# Mutating a nanobody against a bacterial JAB domain

The target is a bacterial JAB domain-containing protein: MTNESTLFLRANGKKLKLSHAVILKMKEYRQDAYWKTEAGGILLGRHIIESKDIIVDSISTPLSGDKQTRFSFFRKAKRHQKLIDKVWHESNGTLNYLGEWHTHPESLPSPSNIDLRNWKRKLKQDKFYSDYLYFIIVGIQEIFVWEGCKSTYNINKLQKET

The starting binder is a nanobody (VHH): QVQLVESGGGLVQTGDSLRLSCAASGRTDGILLMGWFRQAPGKERELVAAITWNRGYTYYADFAKGRFTISRDNAKNMLYLRMSSLKPEDTAVYYCAANTRPSTKGGEAAFDYWGQGTQVTVSS

The site is mostly loops. One stretch of the target presents Tyr34, Trp35, Thr37 and Glu38, and another runs from His102 through Pro105 to the helical Ile114 and Asp115. Numbering is sequential along each chain and follows no antibody scheme.

Every structure and outcome here is a computer prediction of binding, with nothing measured. Each mutant is built on the baseline, the best design so far, and compared with it.

## Around the target's aromatic loop

What does Phe111Ile do in CDR3, where the binder's phenylalanine rests against target Tyr34?

Prediction: The mutant scores below the baseline and is dropped. It has no reliable pose, so we can only guess that a branched side chain replaces the flat ring poorly.

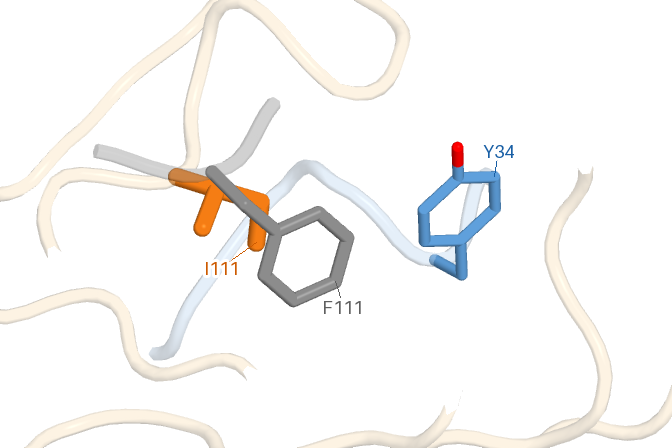
Phe111Ile beside target Tyr34, with the old side chain in gray, the new in orange and the target in blue. Each close-up shows one of several predicted models, with close polar atoms joined by dashes; the description keeps to bonds found in a majority of the models.

Binder Tyr59, in CDR2, also leans on target Tyr34. How does Tyr59Arg fare?

Prediction: It is expected to reduce affinity, so tyrosine stays. The binder's placement becomes uncertain, and lost ring packing is one possible cause.

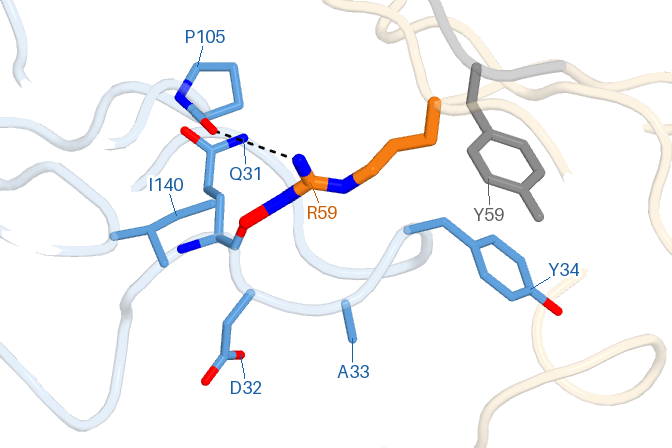
Tyr59Arg among target residues including Gln31, Tyr34 and Pro105.

What about Pro102Met, at a CDR3 proline that only grazes target Thr37 and Gln68?

Prediction: The mutant is superior by the score and becomes the baseline. Methionine packs against target Tyr29 and Ala39, suggesting that its long, flexible side chain reaches surface that proline cannot.

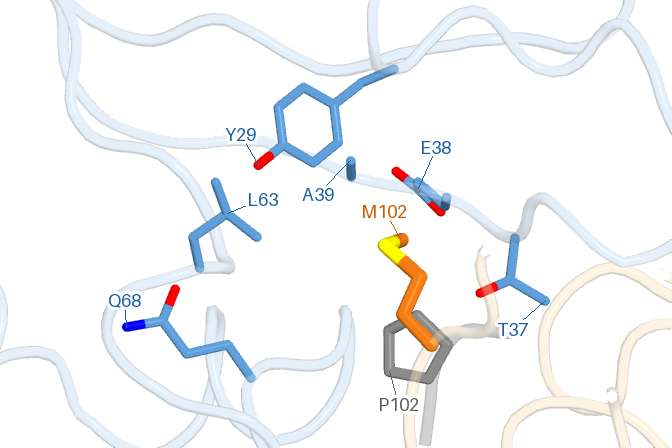
Pro102Met with target residues including Tyr29, Thr37, Ala39 and Gln68.

What happens when Tyr59Trp changes the binder's ring against target Tyr34?

Prediction: The mutation is expected to enhance affinity and is kept. Tryptophan holds on to Tyr34 while the pose shifts. Binder Tyr57 gains contact with target Glu106, binder Ala110 meets target Trp35, and the backbone hydrogen bond to Tyr34 passes from binder Gly107 to Glu108. The benefit may come from this resettling as well as from the broader ring.

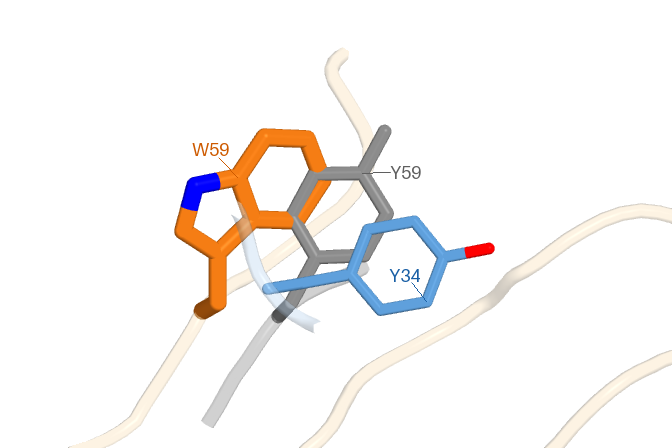
Tyr59Trp next to target Tyr34.

## The acidic pair and the aromatic contacts

Binder Arg55 lies against target Glu38, forms salt bridges with Glu38 and Asp115, and hydrogen bonds to His102 and Ser112. What does Arg55Lys do?

Prediction: It scores above the baseline and is carried forward. Lysine retains both salt bridges but not the other contacts in this model. Its compact charged tip may fit the acids better, though the contacts alone do not explain the gain.

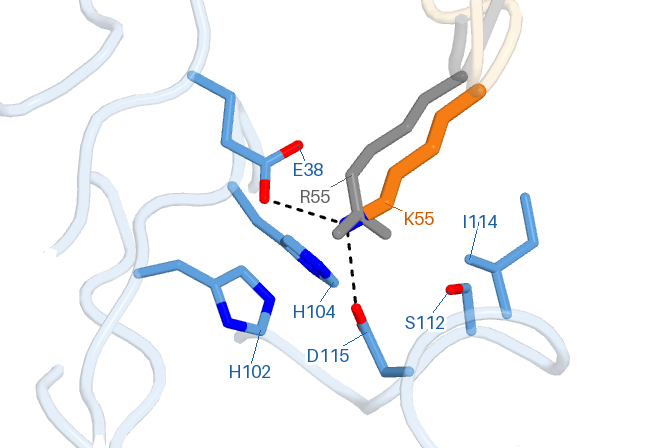
Arg55Lys with target residues including Glu38, His102, Ser112 and Asp115.

How does Leu32Pro/Phe111Tyr fare, given that binder Leu32 touches target Thr37 and Phe74, and binder Phe111 touches target Tyr34?

Prediction: The pair is predicted to be very harmful and is discarded. Pro32 keeps only Thr37. Tyr111 packs against target Tyr34 and Trp35 and hydrogen bonds to the Tyr34 backbone, while binder Asn99 gains a bond to the Trp35 backbone. Proline may distort CDR1, or the added hydroxyl may be costly to bury, but the two effects cannot be separated.

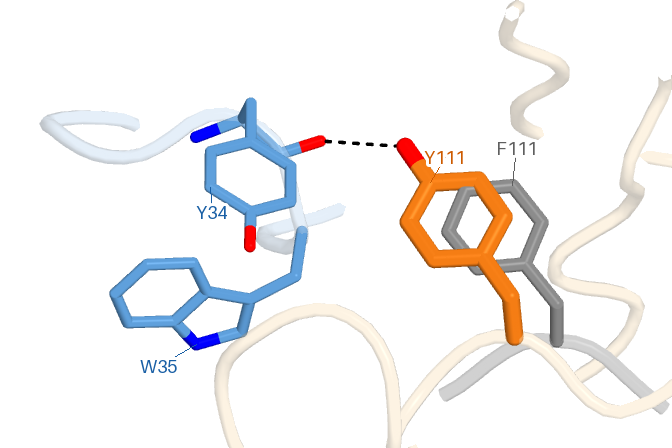
Phe111Tyr beside target Tyr34 and Trp35.

Binder Trp59 now contacts target Tyr34 and Pro105. What follows from Trp59Arg?

Prediction: The mutant falls far below the baseline, and tryptophan stays. Arginine still touches Tyr34 and hydrogen bonds to the backbone of target Gln31, but it gives up Pro105, and binder Ala50 loses Tyr34. Arginine has now lost to both tyrosine and tryptophan, which suggests that this spot prefers an aromatic face.

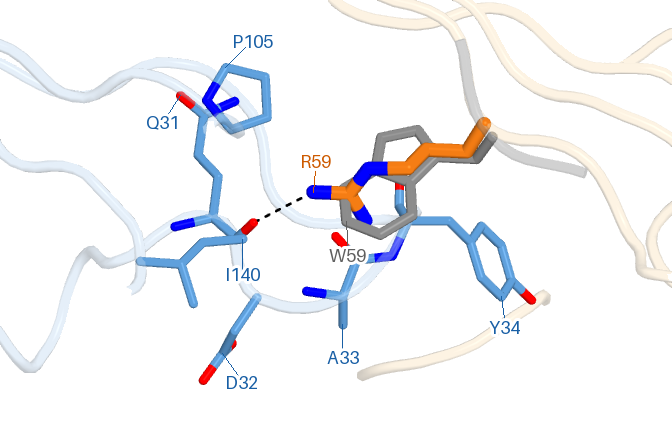
Trp59Arg with target residues including Gln31, Tyr34 and Pro105.

What about Lys55Glu/Gly106Tyr? The binder's lysine bridges target Glu38 and Asp115, and its glycine just brushes target Trp35.

Prediction: Affinity is expected to drop sharply, so neither mutation is kept. Tyr106 packs against Trp35, but Glu55 puts a negative charge near Glu38. Trading salt bridges for repulsion is a likely cost, although the tyrosine may contribute too.

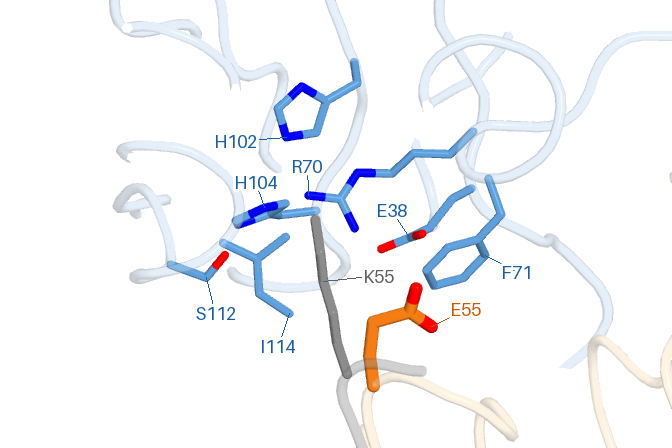
Lys55Glu among target residues including Glu38, His102 and His104.

How does Lys55Tyr fare, replacing the same link to target Glu38 and Asp115?

Prediction: It is far inferior by the score, and lysine remains. Tyrosine lies against Glu38 and hydrogen bonds to Asp115, but neutral contacts apparently cannot stand in for a positive charge.

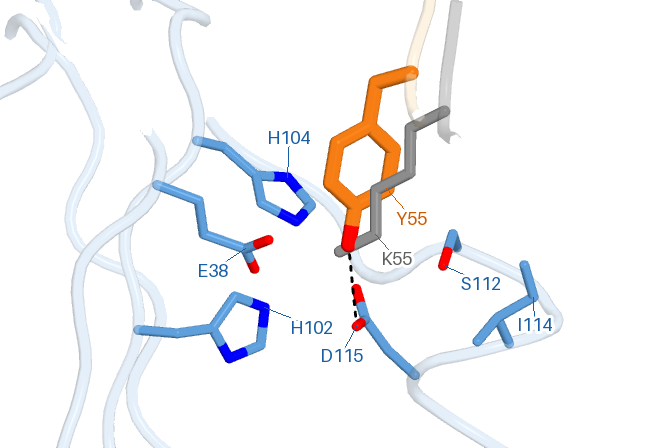
Lys55Tyr with target residues including Glu38 and Asp115.

## Small side chains beside target Tyr34 and Trp35

Binder Ala50 sits against target Tyr34, while binder Gly107 skims Tyr34 and Trp35. What does Ala50Pro/Gly107Leu do?

Prediction: It scores far below the baseline and is set aside. No dependable pose emerges. Proline could strain the backbone or leucine could crowd the rings, and neither is tested alone.

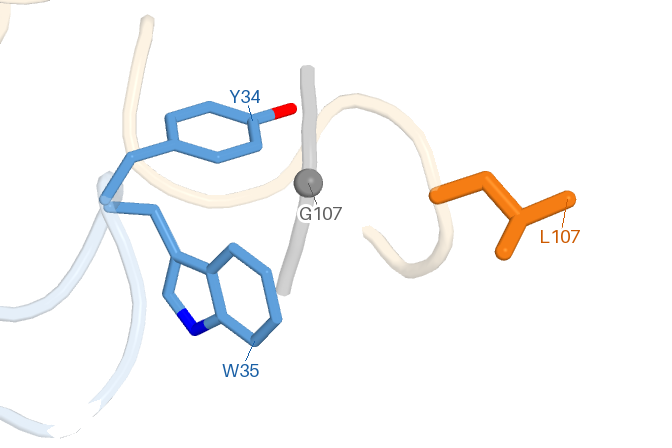
Gly107Leu laid onto the earlier design's pose, beside target Tyr34 and Trp35.

And Ala110Val, where the binder's methyl group meets target Trp35?

Prediction: This is predicted to be very harmful, so alanine stays. The complex cannot be modelled with confidence, but a plausible reading is that valine's branch has no room.

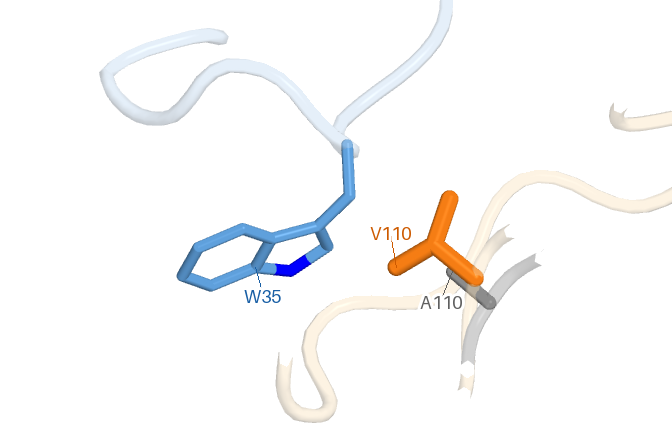
Ala110Val overlaid on the earlier design's pose, with target Trp35.

## Around target Thr37 and Ile114

Binder Asn54 has only marginal contact with target Ile114, as binder Asn99 does with target Trp35 and Thr37. What comes of Asn54Leu/Asn99Ile?

Prediction: The pair is predicted to be helpful, and both mutations join the baseline. Leu54 packs against Ile114 and Ile99 against Trp35 and Thr37, though binder Leu33 loses Trp35. Nonpolar side chains probably suit these surfaces better than amides do, but neither mutation can take sole credit.

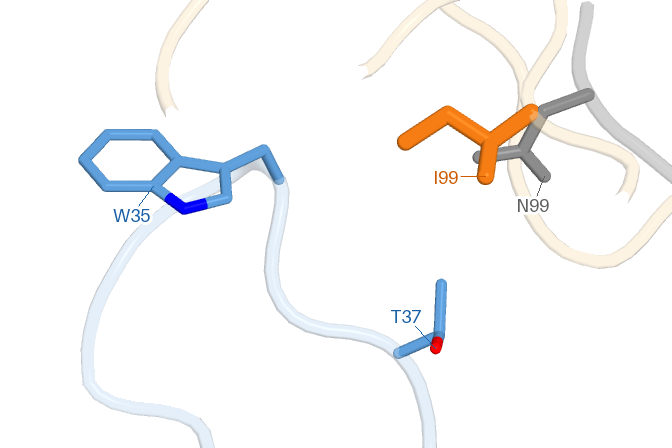
Asn99Ile beside target Trp35 and Thr37.

What does Thr100Met change, at a CDR3 threonine that scarcely reaches target Gln68?

Prediction: It scores about level with the baseline, which is retained. Methionine finds no lasting partner on the target, which may be why it matters little.

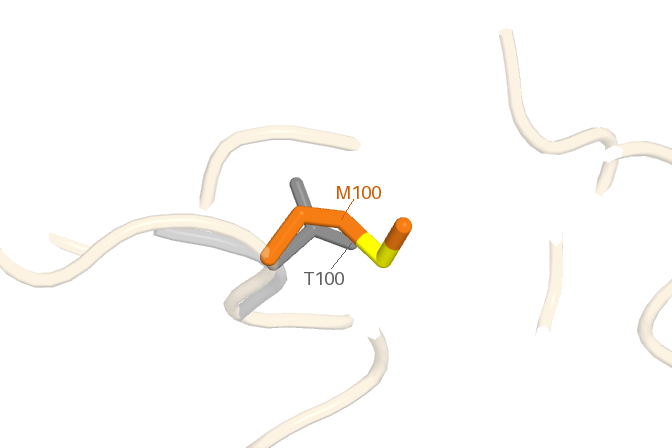
Thr100Met, with no target residue close enough to draw.

Binder Leu33 rests on target Thr37, and binder Gly106 lightly touches target Trp35. How does Leu33Asp/Gly106Arg fare?

Prediction: The mutant is far inferior by the score and is dropped. With no trustworthy pose, the cause is open: aspartate may bury a charge, or the loop may need its glycine.

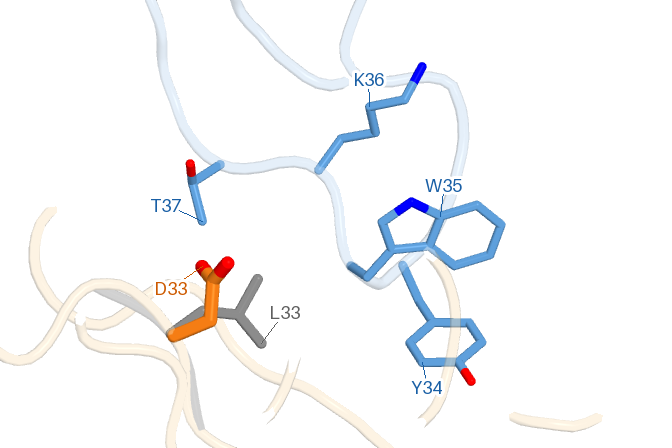
Leu33Asp laid onto the earlier design's pose, with target Tyr34, Trp35, Lys36 and Thr37.

What about Leu54Ile, which moves the branch point of the binder side chain lying against target Ile114?

Prediction: The swap is predicted to be harmless but no gain, so leucine stays. Isoleucine only grazes Ile114, hinting that close packing here is not essential.

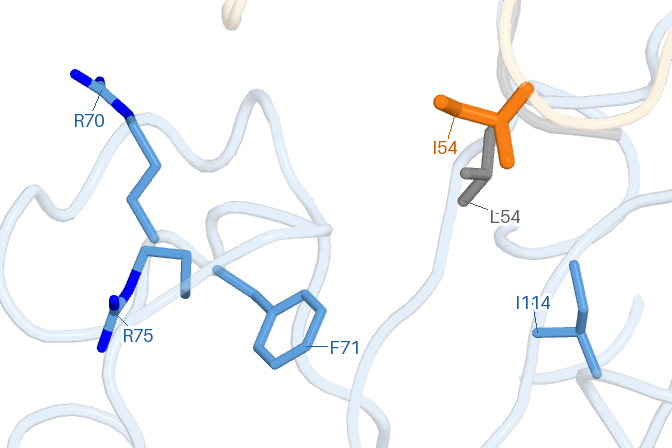
Leu54Ile with target Arg70, Phe71, Arg75 and Ile114.

Binder Leu32 contacts target Thr37 from CDR1. What does Leu32Tyr do?

Prediction: It is expected to reduce affinity greatly and is not kept. Tyrosine packs against target Thr37 and Glu38 and hydrogen bonds to Gln31 and the Glu38 backbone. However, binder Leu33 and Ile99 lose Thr37, and binder Met102 loses target Ala39. The larger ring seems to make its contacts at its neighbors' expense.

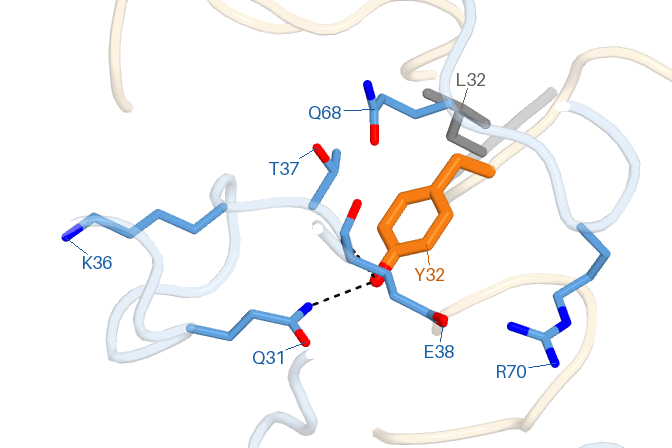
Leu32Tyr among target residues including Gln31, Thr37 and Glu38.

## The whole interface

The best design carries Asn54Leu/Arg55Lys/Tyr59Trp/Asn99Ile/Pro102Met. It scores far above the start and has a confidently modelled interface.

Its sequence is: QVQLVESGGGLVQTGDSLRLSCAASGRTDGILLMGWFRQAPGKERELVAAITWLKGYTWYADFAKGRFTISRDNAKNMLYLRMSSLKPEDTAVYYCAAITRMSTKGGEAAFDYWGQGTQVTVSS

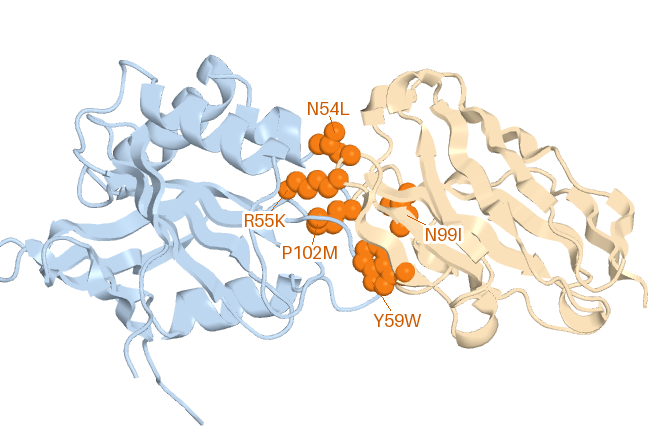
The whole complex, with the target in pale blue, the binder in pale orange and side chains that differ from the start as orange spheres.

The predictions favor a binder that surrounds target Tyr34 with Trp59, Phe111, Leu47 and Ala50, plus a backbone hydrogen bond from Glu108. They also favor a positive charge at binder position 55, preferably lysine, which in this design bridges target Glu38 and Asp115 and hydrogen bonds to His102. Alongside it, binder Tyr57 covers target His104, Pro105 and Glu106.

Nonpolar side chains supply the rest. Binder Leu32, Leu33 and Ile99 gather around target Thr37, binder Ile99 and Ala110 meet target Trp35, and binder Met102 ends up against target Ala39 and Pro62. Binder positions 54 and 100 each tolerate an alternative.

In the binder, the predictions argue against arginine at 59, isoleucine at 111, losing the positive charge at 55, and extra bulk at 32 or 110. Several poorly scoring mutants gain hydrogen bonds, so weigh any new contact against the packing or charge pairing it displaces.